# A helical minibinder for phosphopantetheine adenylyltransferase

A tyrosine on one of the target's helices was the landmark of this site, offering both an aromatic face for packing and a hydroxyl for hydrogen bonding. The target was phosphopantetheine adenylyltransferase from Bacteroidales, an enzyme of coenzyme A biosynthesis, and the binder was a 70-residue miniprotein. All structures and binding outcomes here were computed, and none was tested by experiment.

Target sequence: MTQVSTNKRTALFPGTFNPFTAGHADIARRGLAIFDELIIGVGINASKPKADAEAVLEPIRRLFAGEPRIRVEAYSGLTVDAARQFGATALLRGVRSAKDYDYERDMADINHQLSGIESVILFSKPELGAISSSVVRELQAYGVDTSAFLPK

Starting binder: MNLRSMNVKELIKEVVEIVLEEGVDDLEEVYKEIDEILDEYAEEKDIDDPFELMQLFEYMLEQVLKELNQ

A model of the two together, with the target as the first chain:
Amino acid sequence: MTQVSTNKRTALFPGTFNPFTAGHADIARRGLAIFDELIIGVGINASKPKADAEAVLEPIRRLFAGEPRIRVEAYSGLTVDAARQFGATALLRGVRSAKDYDYERDMADINHQLSGIESVILFSKPELGAISSSVVRELQAYGVDTSAFLPK
Amino acid sequence: MNLRSMNVKELIKEVVEIVLEEGVDDLEEVYKEIDEILDEYAEEKDIDDPFELMQLFEYMLEQVLKELNQ
């Protein structure tokens, strides 16, 4: 046999990740128990072109510099198009609450209808469920030390 | 429009219909209209996750542009 077909399972883990939190890192690391490779996709909002993608990308790339199974990429436009571009066959997301679940289920249905791409949901660990990028940013604006909420 | 009671699919359909009915075909105006409705939706639903809003924006934009090209 001159060529071996591999069934490599690659997921796109999309988000704005500003910042990438300890909760996000937990989901990403647990994702590698399911998938052979993970792409952390930093979504760039086309309606707000002033975002500095590199400021978001660099800390994540540094965090995972020793993990060759994780790539960190920026994208714009539809997440399912980015998944195809990156060679991902599934989307990975985390759920912290019932509100998160309702949204993720609806978006998973839409994404699947548009593309055939399945979504895989991991539930956040209880101790990480209160951590969000918006909470971290709010605390930082008040001068609070947020190092406990950021990935190590 | 009752944004509080809408699921995501209903929201996308309603927003696309509103933008098309206004006759807007300039890209900057389409962006503006979608963004204004999503700001209202975020307030009504107490949404603070920028990724959720970004995904909704991209789907609404894609559908509007698709309809305008017909």
């Amino acid at each position: 046999m001159t060529q071996v077909s591999t069934n490599k399972r690659t997921a796109l883990f999309p988000g704005t990740f500003n910042p990438f939190t300890a909760g996000h890192a937990d989901i990403a690391r647990r994702g590698l128990a399911i998938f052979d490779e993970l792409i952390i996709g930093v979504g760039i909002n086309a309606s707000k072109p002033k975002a500095d993608a590199e400021a978001v990308l660099e800390p994540i790339r540094r965090l995972f510099a020793g993990e060759p199974r994780i790539r960190v990429e920026a994208y714009s436009g539809l997440t399912v198009d980015a998944a195809r571009q990156f060679g991902a066959t599934a989307l990975l997301r985390g759920v912290r609450s019932a509100k998160d679940y309702d949204y993720e289920r609806d978006m998973a249905d839409i994404n699947h209808q548009l593309s055939g791409i399945e979504s895989v949901i991991l539930f956040s660990k209880p101790e990480l469920g209160a951590i969000s990028s918006s909470v971290v940013r709010e605390l930082q604006a008040y001068g609070v030390d947020t190092s406990a909420f950021l990935p190590k | 429009m009752n944004l509080r009671s809408m699921n995501v699919k209903e929201l996308i359909k309603e927003v696309v219909e509103i933008v098309l009915e206004e006759g807007v075909d300039d890209l900057e105006e389409v962006y503006k209209e979608i963004d204004e409705i999503l700001d209202e939706y975020a307030e009504e639903k107490d949404i603070d996750d920028p990724f959720e809003l970004m995904q909704l924006f991209e789907y609404m934009l894609e559908q509007v542009l698709k309809e305008l090209n017909q």

In the starting model, the binder's third helix made most of the contacts. Its Phe51 lay against target Pro14, Gly15, Thr16 and Arg93, its Glu52 and Gln55 met target Tyr103, and its Tyr59 reached a hydrophobic patch formed by target Leu78, Met107, Ile110 and Leu114. Each mutant was built from the best design so far, called the incumbent, and compared with it.

## D46E, F51I and F57M

Relative to the incumbent, the mutant with D46E, F51I and F57M was predicted to bind far worse. Binder loop residue Asp46 had shared a backbone hydrogen bond with target Lys99, while on the third helix Phe51 had covered the target's Pro14–Thr16 segment and Phe57 had touched target Ser47. The mutant could not be placed reliably. Exchanging a flat ring for branched isoleucine may have spoiled the fit, but no single substitution could be blamed.

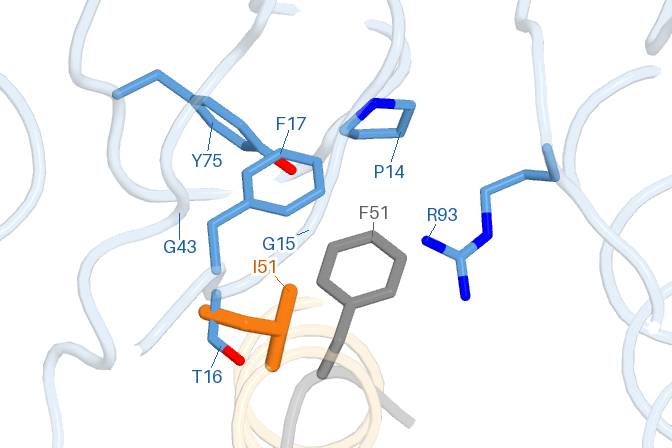
F51I overlaid on the earlier pose near target Pro14, Gly15, Thr16 and Arg93, with the old side chain gray, the new one orange and target residues blue. Each close-up shows one of several predicted models, with close polar atoms joined by dashes; a bond that most other predictions lack is treated as absent in the text.

## K9N, Q55I and Y59V

The mutant combining K9N, Q55I and Y59V had greatly diminished predicted binding. Binder Lys9, on the first helix, had rested on target Ile110, and binder Gln55 and Tyr59 had hydrogen-bonded to target Tyr103 and Asn111, respectively. Neither isoleucine nor valine can form such side-chain bonds, but without a dependable model of the complex the cause remained open.

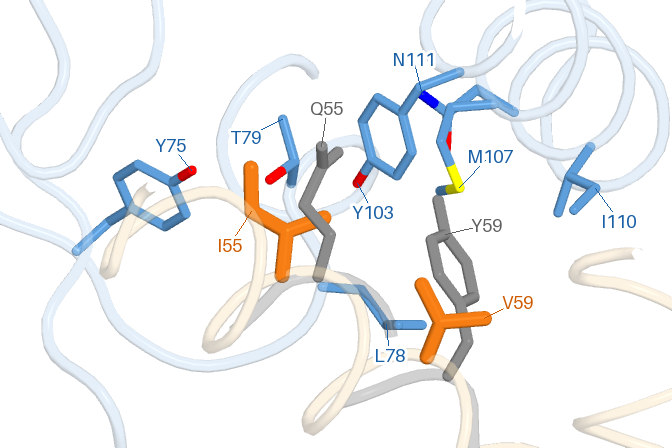
Y59V and Q55I overlaid on the earlier pose near target Tyr103, Met107, Ile110 and Asn111.

## E52K, Q55E and E58N

The E52K, Q55E and E58N variant looked like a better binder in the predictions and became the incumbent. All three positions lay on the third helix. Binder Lys52 kept its predecessor's contacts with target Tyr103 and added a salt bridge to target Asp100, which a glutamate would tend to repel. Binder Glu55 retained the hydrogen bond to Tyr103 and gained one to target Thr79, while binder Asn58 bonded to the backbone of target Gly77.

Other polar contacts rearranged: binder Asp46 paired with target Lys99, and the salt bridges from binder Asp35 and Asp49 to target Lys48 and Arg93 disappeared. Better polar matching along the helix plausibly outweighed the losses, though the credit belonged to the set.

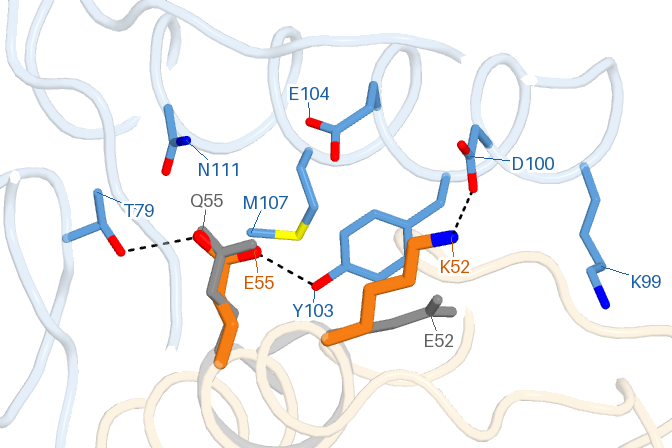
Q55E and E52K beside target Thr79, Asp100, Tyr103 and Met107.

## P50D, L56I and E62H

Under P50D, L56I and E62H, modelled binding was better, and all three were carried forward. Binder Pro50, at the start of the third helix, had only grazed the target. Asp50 settled against target Thr16 and formed a salt bridge with target Arg137. Aspartate also suits a helix's first turn, where its charge complements exposed backbone amides. Binder Ile56 and His62 kept the existing contacts with target Tyr103 and Leu78, respectively. The new charge pair was the likeliest contributor, although it was not isolated and the bridge from binder Asp46 to target Lys99 lapsed.

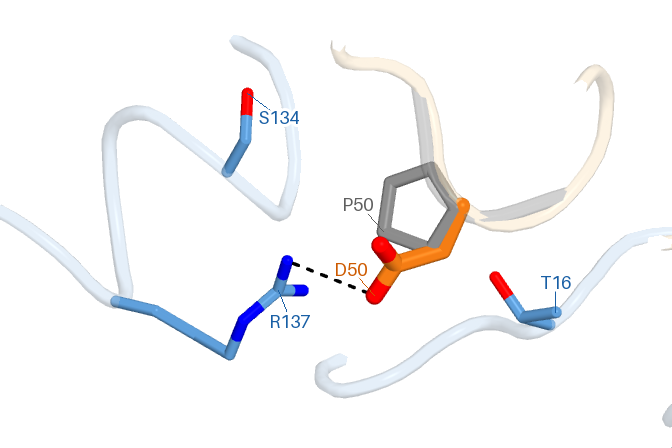
P50D beside target Thr16, Ser134 and Arg137.

## F57Y

Compared with the incumbent, F57Y was expected to bind about the same and was not kept. By this stage binder position 57 had no persistent contact with the target, and the added hydroxyl found no partner there. A new contact between binder Ile12 and target Ile110 brought no evident benefit.

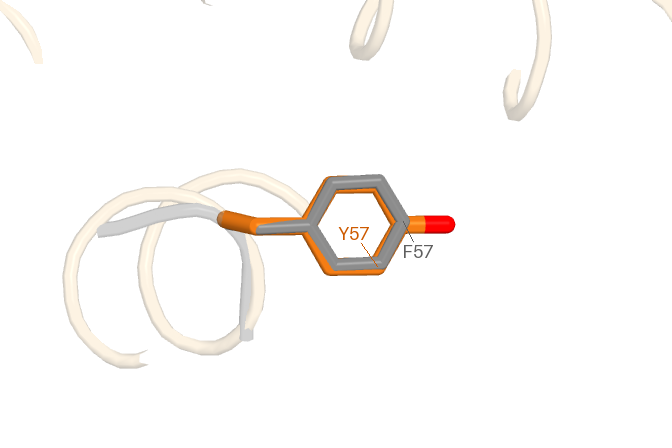
F57Y, with no target residue near enough to be drawn.

## D35E

Mutant D35E preserved predicted binding, and the incumbent stayed. This position on the binder's second helix had already lost its salt bridge to target Lys48, and lengthening the acidic side chain did not restore it.

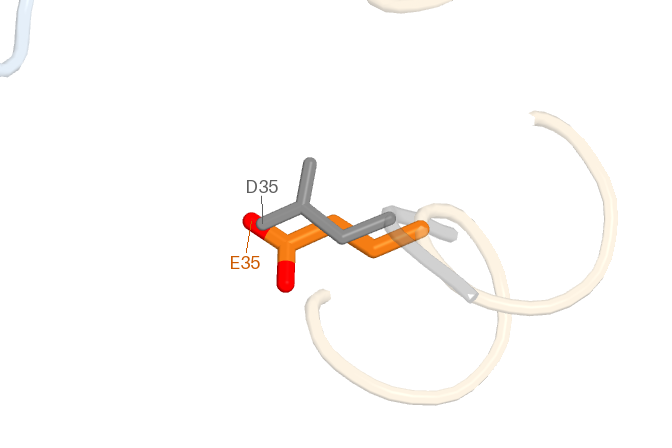
D35E, with no target residue within drawing range.

## D48Y, E55D and Y59A

The D48Y, E55D and Y59A variant looked like a far worse binder, and the computation yielded no trustworthy complex. Binder Asp48, in the loop, had only brushed target Ser134, but Glu55 had bonded to target Thr79 and Tyr103, and Tyr59 had spanned the hydrophobic patch. Shortening both helix residues while enlarging the loop residue may have been too much at once, though their separate effects were unknown.

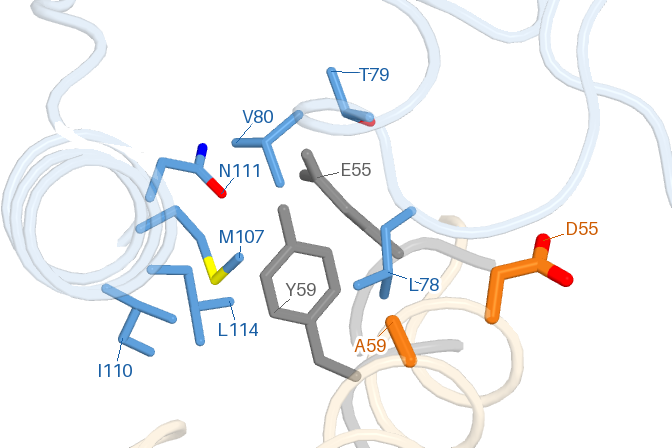
Y59A and E55D overlaid on the earlier pose near target Thr79, Met107, Ile110 and Asn111.

## D49F

With D49F, computed binding was far worse. In the incumbent, binder loop residue Asp49 formed a salt bridge with target Arg96, whereas phenylalanine made no lasting contact. Farther away, binder Glu55 lost its bond to target Thr79, and binder Tyr59 left target Leu78 and Met107. Because this substitution stood alone, it suggested that a bulky hydrophobe at this polar junction disturbed the seating of the following helix.

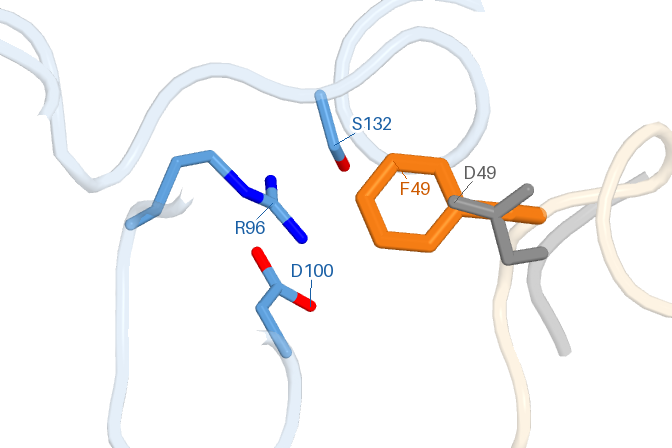
D49F near target Arg96, Asp100 and Ser132.

## Y59V

Relative to the incumbent, Y59V was predicted to bind better, and it was adopted. Binder Tyr59 had touched target Leu78, Met107, Ile110 and Leu114 and hydrogen-bonded to Asn111. Valine touched only Ile110. Binder Met54 moved from target Ile44 to Tyr75, and binder Glu55 lost its bond to target Thr79.

These contacts did not explain the gain, although a smaller side chain may have let the helix settle more comfortably. The earlier poor result with Y59V therefore probably arose from K9N, Q55I or the different background.

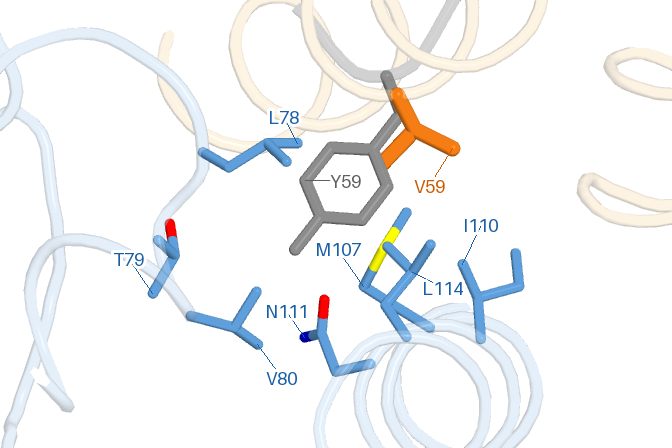
Y59V beside target Leu78, Met107, Ile110, Asn111 and Leu114.

## K9M, F51H and K52L

The mutant carrying K9M, F51H and K52L showed sharply diminished binding in the model, and its pose shifted. Binder Met9 kept contact with target Ile110 but lacked the salt bridge that Lys9 had made to target Asp109. Binder His51 left the Pro14–Thr16 segment and bonded to the backbone of target Ile44 and Asn45. Binder Leu52 took its place against Pro14 and Gly15, giving up target Asp100 and Tyr103. The new hydrogen bonds apparently could not compensate for the lost charge pairs and displaced helix.

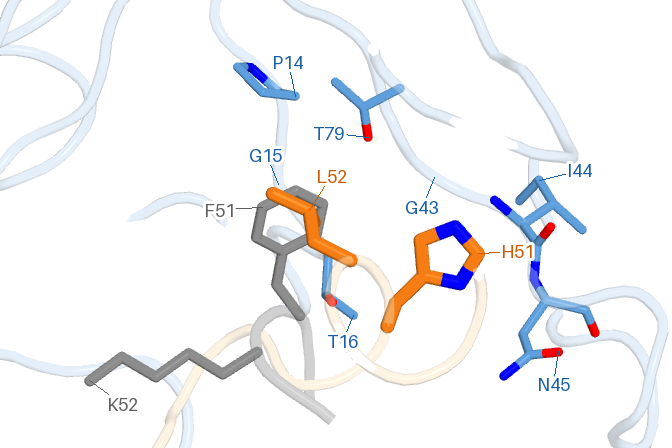
F51H and K52L beside target Pro14, Gly15, Ile44 and Asn45.

## E55Y

The E55Y variant was modelled as a far worse binder than the incumbent. Binder Glu55 had hydrogen-bonded to target Tyr103 and rested against Met107. Tyrosine instead reached target Met107, Ile110 and Asn111, bonding to Asn111 and the Met107 backbone. The pose shifted, however, and binder Val8 lost target Tyr103 while binder Lys9 lost Asp106 and Asp109. The large ring seemed to win local contacts at the expense of the first helix.

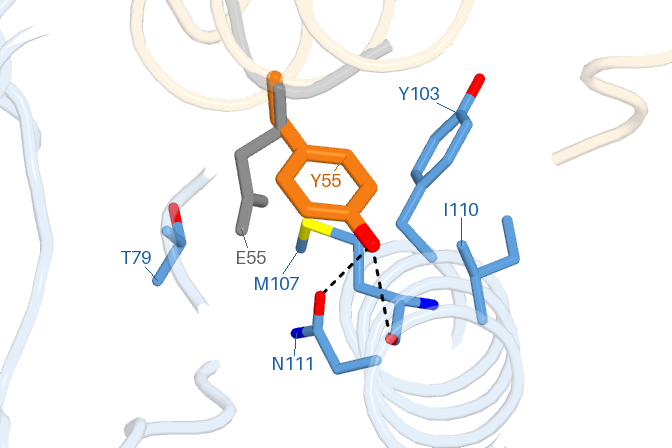
E55Y among target Tyr103, Met107, Ile110 and Asn111.

## K9H

Under K9H, predicted binding was essentially unaffected, and lysine was retained. Binder His9 still lay against target Asp106, Asp109 and Ile110, with a hydrogen bond to Asp109 replacing the salt bridge. A full positive charge thus appeared dispensable when the side chain could preserve both the packing and a polar link.

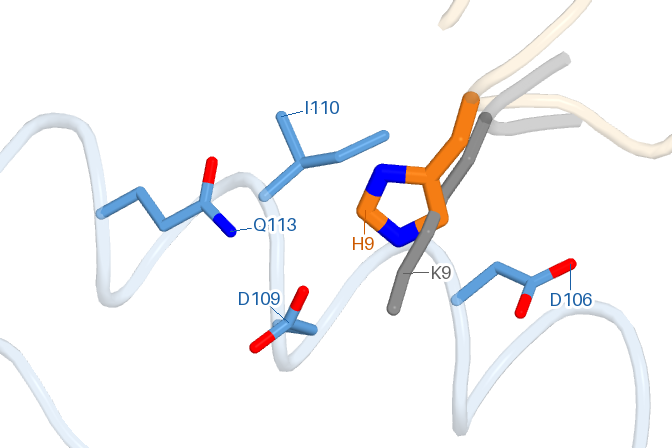
K9H beside target Asp106, Asp109 and Ile110.

## V8L, D48K and K52E

Against the incumbent, the mutant with V8L, D48K and K52E was expected to bind far worse, and no reliable pose emerged. Binder Val8 had touched target Tyr103, Asp48 had bonded to target Ser134, and Lys52 had paired with target Asp100. Reversing the charge at position 52 probably hurt, but the starting design had tolerated glutamate there, so the other substitutions or the changed background likely mattered too.

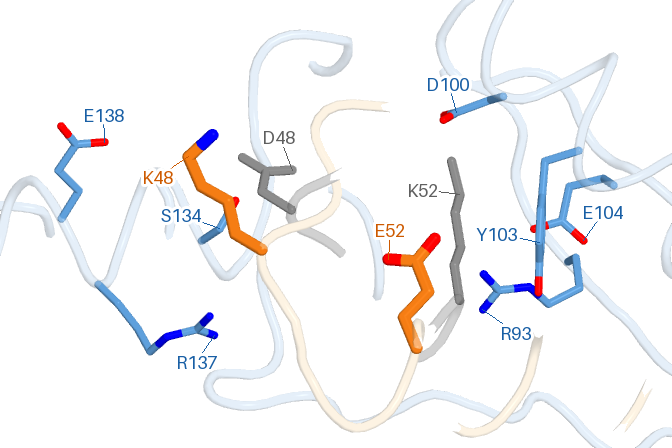
K52E and D48K overlaid on the earlier pose near target Asp100, Tyr103, Ser134 and Arg137.

## D46G

Mutant D46G left computed binding about where it was and was not carried forward. The hydrogen bond from this binder loop position to target Lys99 survived removal of the side chain, as might be expected of a bond made through the backbone.

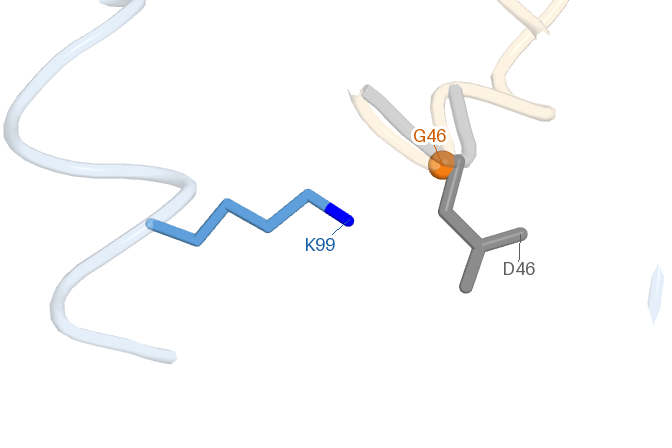
D46G beside target Lys99.

## D39E, D48R and F51T

The D39E, D48R and F51T variant looked like neither a better nor a worse binder in the predictions, so the incumbent remained. Binder position 39, on the second helix, stayed clear of the target, and binder Arg48 gave up the hydrogen bond to target Ser134. Binder Thr51 covered less surface than phenylalanine but touched target Gly15 and bonded to the side chain and backbone of Thr16. Binder Asp49 also regained target Arg96. These polar interactions may have offset the lost packing.

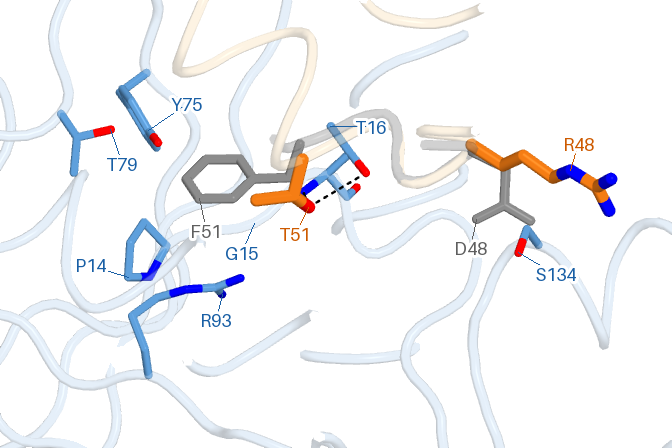
F51T and D48R near target Gly15, Thr16, Arg93 and Ser134.

## I12V

With I12V, modelled binding was much the same, and isoleucine stayed. Both side chains at this position on the binder's first helix only skimmed target Ile110, so removing a methyl group presumably cost little.

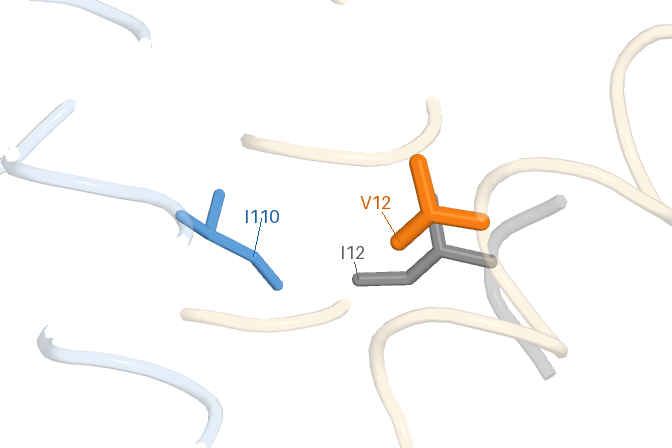
I12V near target Ile110.

## N7E, D46Y and M54S

Relative to the incumbent, the mutant with N7E, D46Y and M54S was predicted to bind worse. Binder Asn7 had touched target Asp106, and glutamate brought a second negative charge beside it. Binder Ser54 was too short to keep the contacts Met54 had made with target Gly43 and Tyr75. Binder Tyr46 preserved the backbone bond to target Lys99, leaving repulsion and lost packing as the more plausible causes.

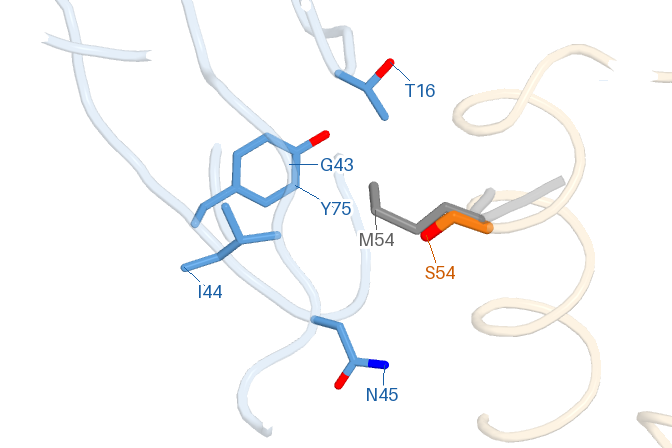
M54S near target Gly43, Ile44, Asn45 and Tyr75.

## E55R, F57I and H62T

The mutant combining E55R, F57I and H62T had strongly diminished predicted binding. Binder Arg55 formed a salt bridge with target Glu104, but it approached the positively charged target Arg93 and no longer hydrogen-bonded to Tyr103. Binder Ile57 lost a marginal contact with target Ser47, and binder Thr62 still touched target Leu78. Position 55 was the main suspect, consistent with the result for E55Y, although arginine was not tried alone.

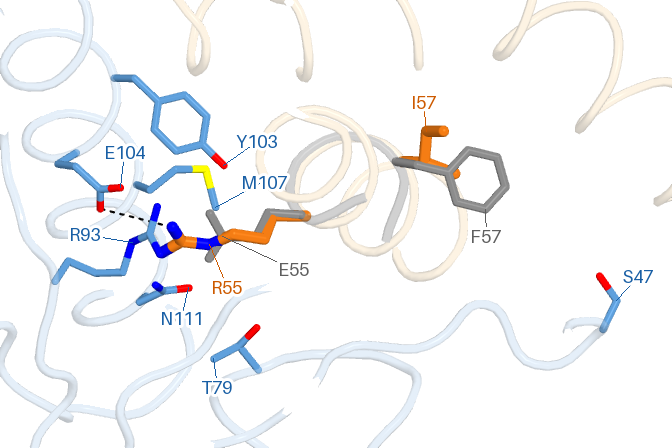
E55R and F57I near target Ser47, Arg93, Tyr103 and Glu104.

## K9Y, F51M and I56V

The K9Y, F51M and I56V variant emerged from the modelling as a far worse binder. Binder Tyr9 kept none of lysine's contacts with target Asp106, Asp109 and Ile110. Binder Met51 stayed on the Pro14–Thr16 segment but lost target Arg93. Binder Val56 only grazed target Tyr103, and binder Val8 lost that ring as well. Salt bridges from binder Asp46 and Asp49 to target Lys99 and Arg96 apparently could not make up for this widespread loosening.

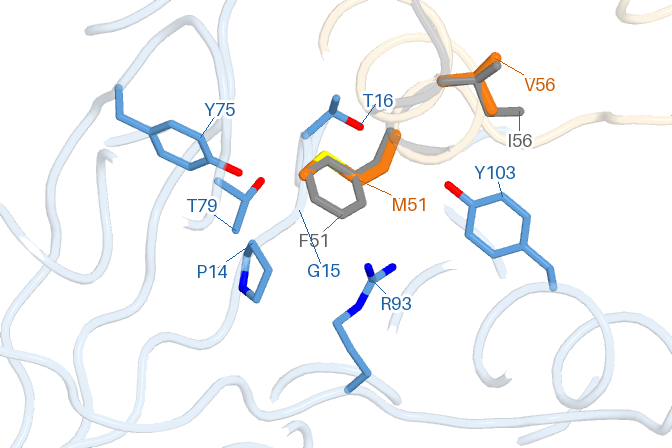
F51M and I56V near target Pro14, Thr16, Arg93 and Tyr103.

## The final design

The best design overall was the Y59V mutant, which also carried P50D, E52K, Q55E, L56I, E58N and E62H. It was predicted to bind far better than the starting design, and its interface was modelled with confidence.

Final binder: MNLRSMNVKELIKEVVEIVLEEGVDDLEEVYKEIDEILDEYAEEKDIDDDFKLMEIFNVMLHQVLKELNQ

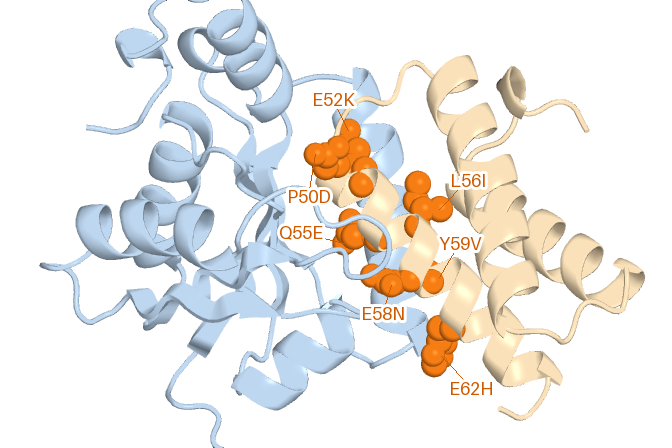
The final complex, with the target pale blue, the binder pale orange and side chains that differ from the start shown as orange spheres.

## What this target wants from a binder

The predictions favored a binder that surrounded target Tyr103, with Val8, Lys52 and Ile56 against it and a medium-sized hydrogen-bonding residue, Glu55, meeting its hydroxyl. Around this center they favored matched polar groups: binder Asp50 for target Arg137, Lys52 for Asp100, Asn58 for the Gly77 backbone, and lysine or histidine at position 9 for Asp109. Support for positions 50, 52, 56 and 58 came only from grouped substitutions.

For packing, the models favored binder Met54 against target Gly43 and Tyr75, and valine over tyrosine at position 59 against target Ile110. Phe51 suited the target's Pro14–Thr16 segment, where a hydrogen-bonding threonine was tolerated in one combination. Binder positions 12, 35, 46 and 57 accepted the single substitutions tried.

The predictions argued most directly against phenylalanine at binder position 49 and tyrosine at 55, and more tentatively against arginine at 55, an acid at 7 and a short side chain at 54. Throughout, they disfavored local contacts gained at the cost of unseating the first or third helix.